FliS is a bacterial chaperone that holds flagellin before its export. The site here was a mostly helical surface, rich in aromatic and aliphatic side chains with a few charged ones among them, and the binder was a nanobody. All structures and binding outcomes below were computed, and none was tested experimentally.

Target sequence: MQNPQEVYMKKWLETASPVEIVIALYEKMESLLKDIVEMYEKEGENRDTKKEVELANRVSEILYYLKGTLDMKRGGEVAKNLNQFYGICISQLSKAMAEKNLELYKDLLKAIGEMKDAWQEVRKKTG

Starting nanobody: QVQLVESGGGLVQAGGSLRLSCTASGRTSNIFSMAWFRQAPGKEREFLATVRFLLDSTYYMDSVKGRFTISRDKGKNTVYLQMDSLKPEDTAVYYCTAVVNIYNPKTYWGQGTQVTVSS

Numbering is sequential along each chain, not by an antibody scheme. At the start, the nanobody's CDR1 lay against FliS Ile21, Leu25 and Tyr65. CDR2 stretched from FliS Trp12 to salt bridges with Lys28 and Arg58, while CDR3 reached FliS Val22, Thr69 and Leu70. Every mutation was in the nanobody, and each trial was built on and compared with the incumbent, the best design so far.

## Trial 1

Arg52Tyr + Thr107Phe was predicted to bind worse than the starting design, which remained the incumbent. Neither original residue had a steady contact. Phe107 in CDR3 settled against FliS Tyr8 and Trp12, but Tyr52 in CDR2 only grazed FliS Thr15, and the nanobody's Thr50 lost its packing on FliS Trp12. The added rings may not have fitted comfortably in this setting.

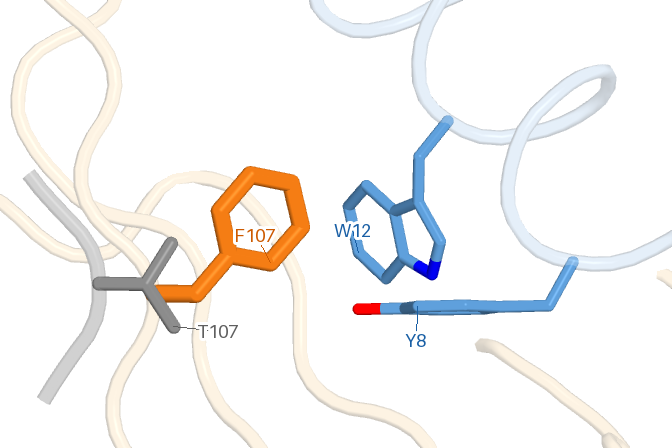
Thr107Phe beside FliS Tyr8 and Trp12, with the old side chain gray, the new one orange and target residues blue. In every panel, a dashed line is a polar contact in that particular model; the text goes by what most predictions agree on, which may be fewer bonds.

## Trial 2

With Ser33Ala + Arg52Tyr + Thr107Phe, the modelled interaction got stronger, and all three were carried forward. The pose shifted. Ala33 in CDR1 packed on FliS Trp12, where serine had made no steady contact. Tyr52 now lay against FliS Trp12 and Ile21 and hydrogen-bonded to Thr15, while Phe107 covered FliS Tyr8, Met9 and Trp12.

Only Ser33Ala separated this variant from the previous one, so it made the difference in this background. Removing a hydroxyl beside the target's indole ring probably let the surrounding residues seat better.

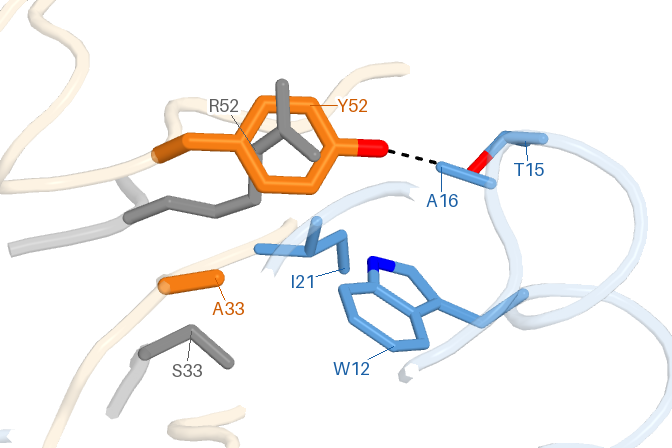
Arg52Tyr and Ser33Ala with FliS Trp12, Thr15, Ala16 and Ile21.

## Trial 3

The predicted effect of Tyr52Arg + Leu55Glu was strongly negative, and the incumbent stayed. The variant could not be placed reliably on the target. In the incumbent, these CDR2 residues covered nonpolar surface, Tyr52 at FliS Trp12 and Ile21 and Leu55 at FliS Ala24 and Leu25. Charged groups are costly to bury, so either mutation could have been responsible.

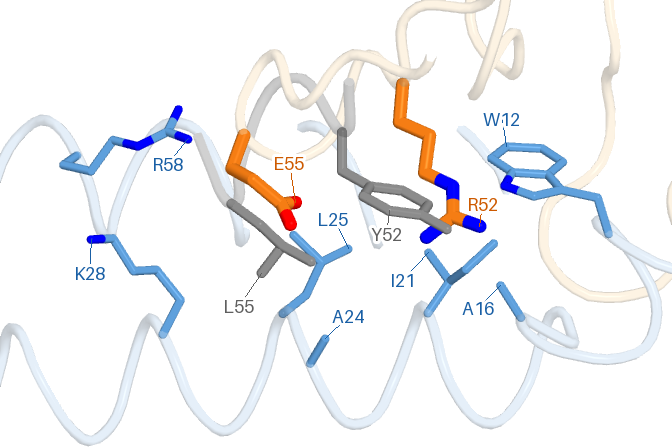
Tyr52Arg and Leu55Glu with FliS Trp12, Ile21, Ala24, Leu25, Lys28 and Arg58.

## Trial 4

Leu54Tyr + Val99Leu + Tyr103Val was predicted to bind far worse and was dropped. Tyr54 in CDR2 kept leucine's partners, FliS Leu25, Glu61, Ile62 and Tyr65. In CDR3, Leu99 gave up valine's packing on FliS Trp12 and merely brushed Leu13.

Tyr103 had reached FliS Val22, Thr69, Leu70 and Trp119 and hydrogen-bonded to the Leu66 backbone, whereas Val103 hardly touched Thr69. That loss was the likeliest cause, though it was not isolated.

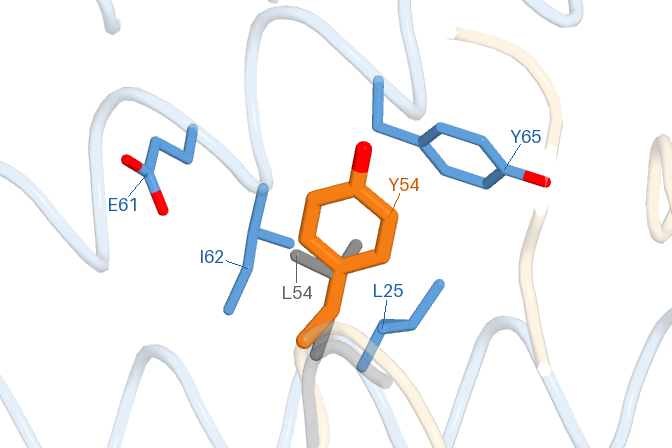
Leu54Tyr among FliS Leu25, Glu61, Ile62 and Tyr65.

## Trial 5

Phe32Arg + Tyr52Ile + Pro105Met made the modelled interaction much weaker, so none was kept. No trustworthy pose emerged. Phe32 in CDR1 had packed on FliS Trp12, Ile21 and Tyr65, an unpromising place for a charge. Isoleucine could not supply Tyr52's hydrogen bond, and replacing Pro105, which had rested on FliS Met9 and Pro18, may have loosened CDR3.

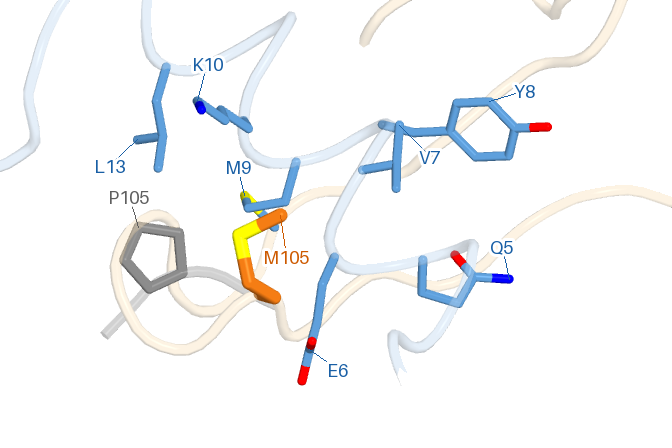
Pro105Met, with the variant overlaid on the incumbent's pose, near FliS Gln5, Tyr8, Met9 and Leu13.

## Trial 6

For Phe32Leu + Tyr59Leu, predicted binding was essentially unchanged, and the incumbent held. Leu32 retained FliS Ile21 and Tyr65 but no longer reached Trp12. Leu59 in CDR2 packed on FliS Thr15, as tyrosine had. A nonpolar side chain without a ring seemed adequate at both positions in this background.

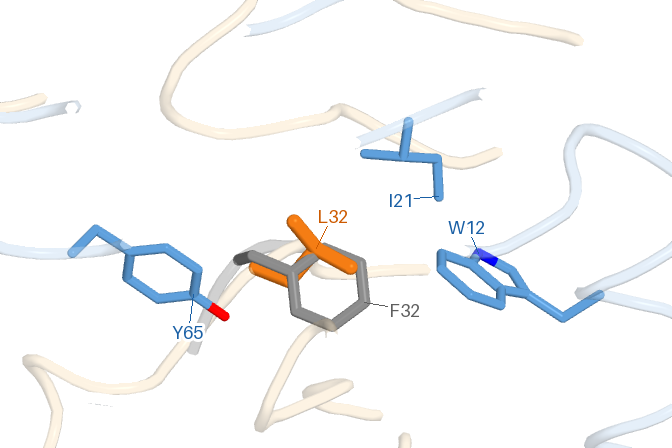
Phe32Leu with FliS Trp12, Ile21 and Tyr65.

## Trial 7

Leu55Tyr + Tyr103Leu had a large negative predicted effect and was set aside. With no dependable pose, the explanation rests on the old contacts. Tyrosine may have been too bulky for Leu55's place against FliS Ala24 and Leu25, and leucine lacked the reach and hydroxyl of Tyr103, which had bonded to the FliS Leu66 backbone.

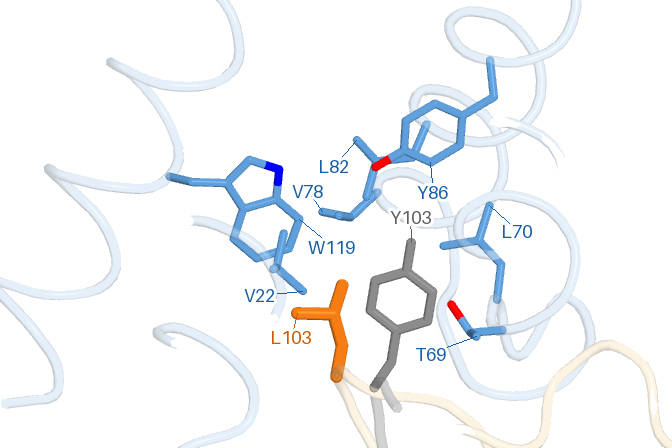
Tyr103Leu with FliS Val22, Thr69, Leu70, Tyr86 and Trp119.

## Trial 8

Phe32Tyr + Val100Asp was predicted to bind better and became the incumbent. Tyr32 kept FliS Ile21 and Tyr65 while losing Trp12, and position 100 in CDR3 had no steady contact before or after. Elsewhere, the nanobody's Asn30, Ala35 and Phe37 gained packing on FliS Thr69, Trp12 and Met9 respectively, though other contacts lapsed. The mutated residues' own contacts did not explain the gain.

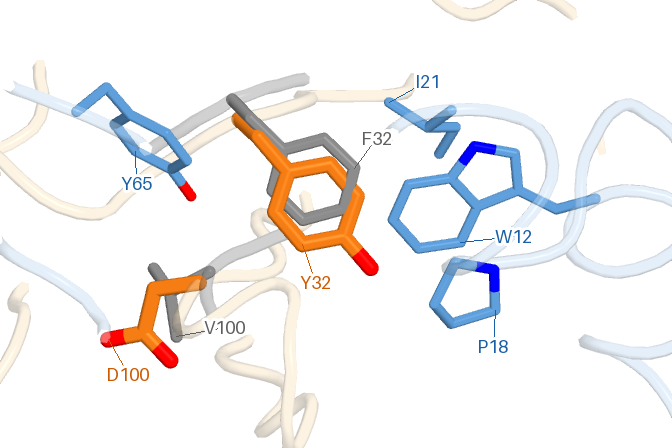
Phe32Tyr and Val100Asp with FliS Trp12, Pro18, Ile21 and Tyr65.

## Trial 9

The modelled interaction weakened sharply with Ala33Tyr + Thr50Gln + Tyr59Leu, leaving the incumbent in place. Ala33 had sat lightly against FliS Trp12, Thr50 in CDR2 had packed on and hydrogen-bonded to that same residue, and Tyr59 had met FliS Thr15. None of the replacements held a steady contact. Since Leu59 had been tolerated earlier, crowding of the target's tryptophan by the larger residues at 33 and 50 was the more plausible cause.

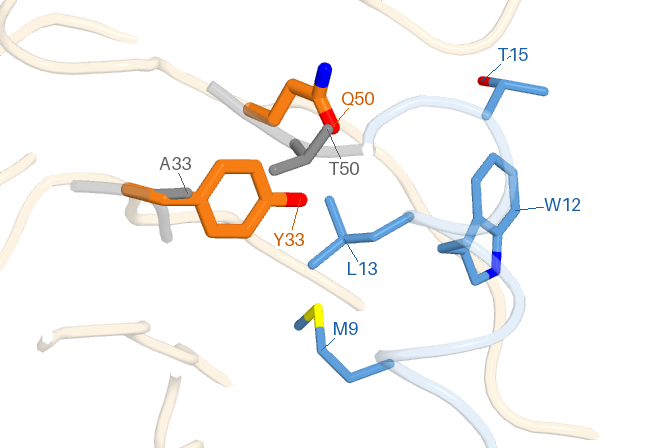
Thr50Gln and Ala33Tyr with FliS Met9, Trp12, Leu13 and Thr15.

## Trial 10

Tyr32Phe + Ile102Pro + Phe107Thr was predicted to bind much worse and went no further. The pose moved, and Phe32 lacked tyrosine's contact with FliS Tyr65. In CDR3, Pro102 kept FliS Ile21 and Tyr65 and gained Thr69, but lost isoleucine's hold on Pro18 and Val22. Thr107 only skimmed FliS Leu13, where phenylalanine had covered Met9, Trp12 and Leu13. A restored salt bridge from the nanobody's Asp56 to FliS Lys28 apparently could not offset the lost nonpolar packing.

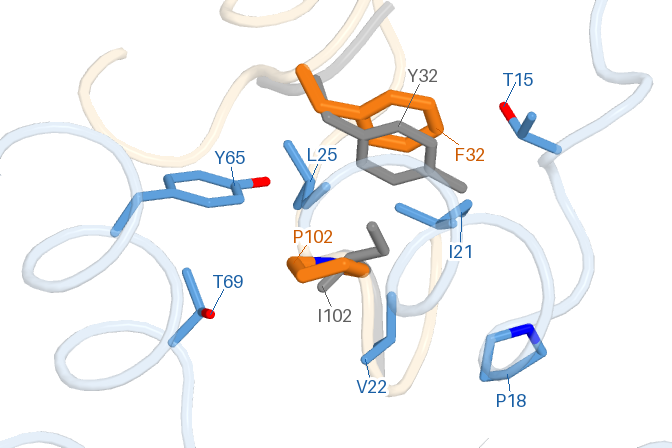
Ile102Pro and Tyr32Phe with FliS Pro18, Ile21, Val22, Tyr65 and Thr69.

## Trial 11

Leu54Phe + Ala98Gly + Tyr103Ile gave a strongly negative predicted effect, and the incumbent was retained. Phe54 kept FliS Leu25 and Tyr65 but lost Glu61, while position 98 in CDR3 stayed in marginal contact with FliS Trp12. Ile103 made no steady contact, forfeiting tyrosine's packing on FliS Leu66, Thr69, Leu70 and Trp119 and its hydrogen bonds to Tyr86 and the Leu66 backbone. Hydrophobicity alone again seemed insufficient there.

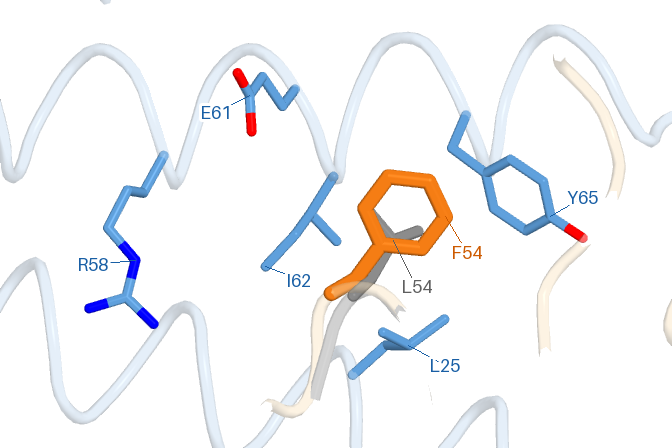
Leu54Phe with FliS Leu25, Arg58, Glu61, Ile62 and Tyr65.

## Trial 12

After Asn30Gly + Tyr52Arg, the modelled interaction was far weaker, and both were discarded. Gly30 in CDR1 preserved the backbone hydrogen bond to FliS Tyr65 but lost asparagine's packing on Thr69. Arg52 bonded to the FliS Thr15 backbone, yet did not cover Ile21 as tyrosine had. Both positions thus kept a hydrogen bond and lost packing, which suggested that the packing mattered.

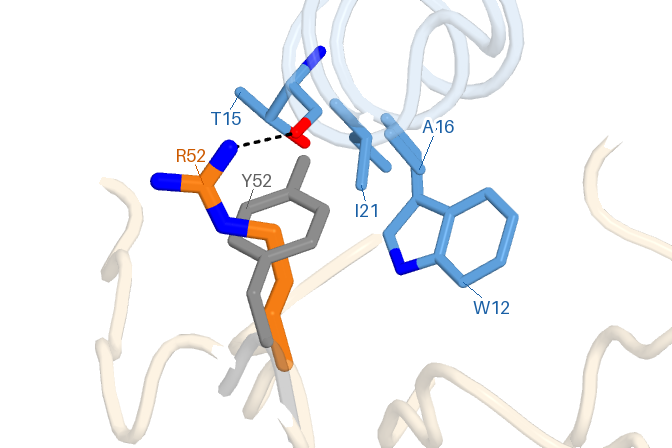
Tyr52Arg with FliS Trp12, Thr15, Ala16 and Ile21.

## Trial 13

Tyr52Arg + Tyr59Leu was predicted to bind far worse, so the incumbent stood. Arg52 lost tyrosine's contacts with FliS Thr15 and Ile21 and just grazed Ala16. Leu59 moved from FliS Thr15 to Trp12, and framework Phe47 came away from FliS Lys11 and Thr15. Given the earlier tolerance of Leu59, losing Tyr52 was probably the main problem.

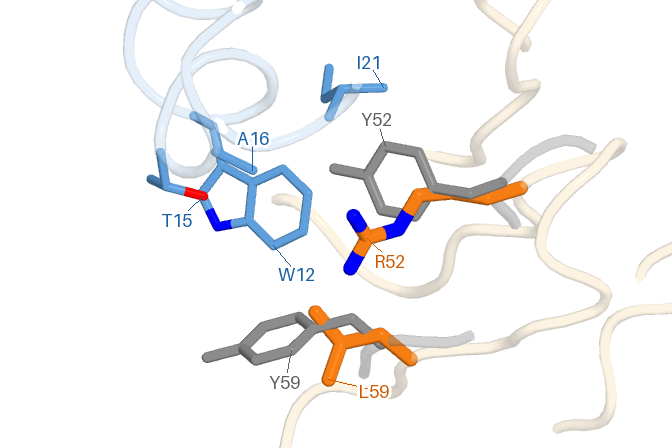
Tyr52Arg and Tyr59Leu with FliS Trp12, Thr15, Ala16 and Ile21.

## Trial 14

The predicted effect of Ser29Ala + Ala35Val, both in CDR1, was positive, making this the new incumbent. Position 29 only brushed FliS Tyr65 either way. Val35 packed on FliS Trp12 as alanine had, and the nanobody's Tyr32 and Ala33 now did too. Framework Glu44 gained a salt bridge to FliS Lys11, although Tyr52 lost its hydrogen bond to FliS Thr15. Valine's extra bulk may have tightened the fit around the tryptophan.

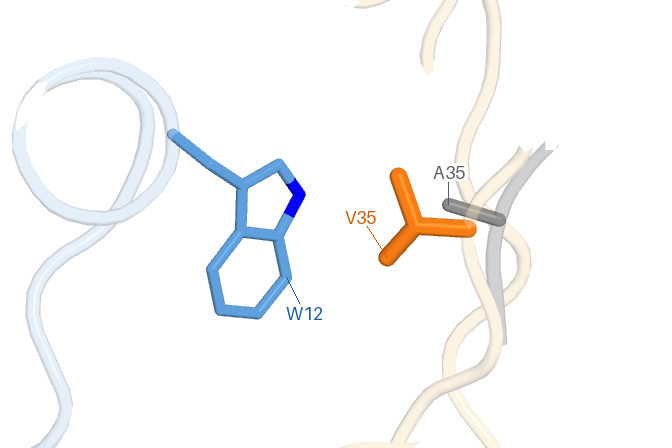
Ala35Val against FliS Trp12.

## Trial 15

Ala29Ser + Asp56Glu + Phe107Met strengthened the modelled interaction and was adopted. The restored Ser29 stayed at the fringe of FliS Tyr65, and Glu56 in CDR2 kept aspartate's salt bridge to FliS Arg58. Met107 retained FliS Met9 and Trp12 but not Leu13. Longer reach at 56 or flexibility at 107 might have helped, but no new contact accounted for the result.

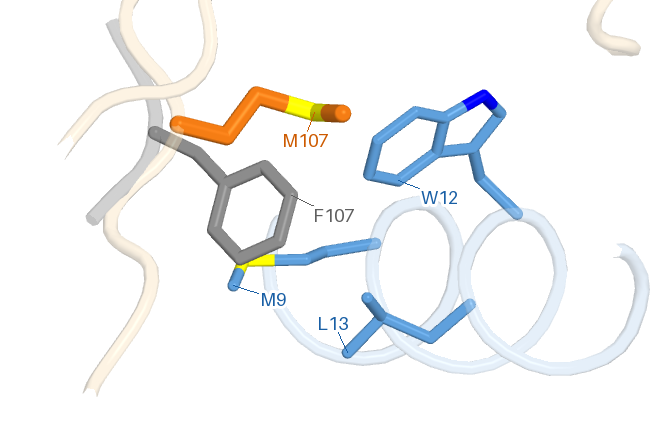
Phe107Met with FliS Met9, Trp12 and Leu13.

## What the predictions favor

That design was the best overall, with a confidently modelled interface, and was predicted to bind far better than the start. It carried Phe32Tyr + Ser33Ala + Ala35Val + Arg52Tyr + Asp56Glu + Val100Asp + Thr107Met.

Final nanobody: QVQLVESGGGLVQAGGSLRLSCTASGRTSNIYAMVWFRQAPGKEREFLATVYFLLESTYYMDSVKGRFTISRDKGKNTVYLQMDSLKPEDTAVYYCTAVDNIYNPKMYWGQGTQVTVSS

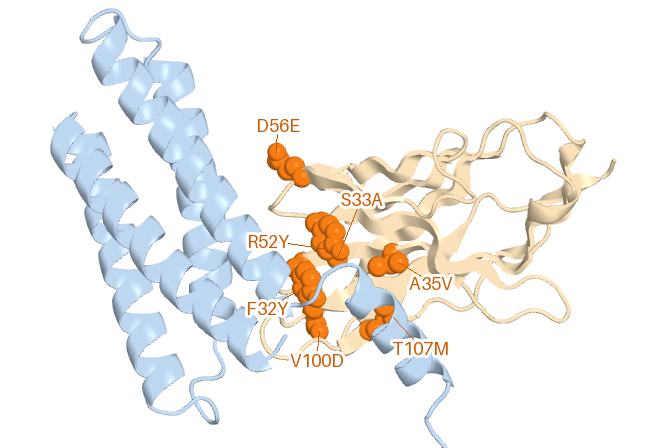
The final complex, with FliS pale blue, the nanobody pale orange and side chains differing from the start as orange spheres.

The predictions favor a close, mostly nonpolar fit around FliS Trp12. On the nanobody, that means compact residues at 33, 35, 50 and 99 (Ala, Val, Thr and Val), with Tyr52 spanning FliS Trp12 and Ile21, and Met or Phe at 107 covering FliS Met9 and Trp12.

Around FliS Ile21, Leu25 and Tyr65, they favor the nanobody's Leu54, Leu55 and Ile102, plus an uncharged, largely hydrophobic residue at 32. Position 103 appears to need tyrosine, whose ring packs near FliS Leu70 and Trp119 while it hydrogen-bonds to the Leu66 backbone. An acidic residue at 56 suits FliS Arg58.

The changes to avoid are charges at 32, 52 or 55, bulky residues at 33 or 50, rings at 54 or 55, and aliphatic replacements for Tyr103. These were tried only alongside other mutations, so the warnings are inferences, best supported for the repeated losses of Tyr52 and Tyr103.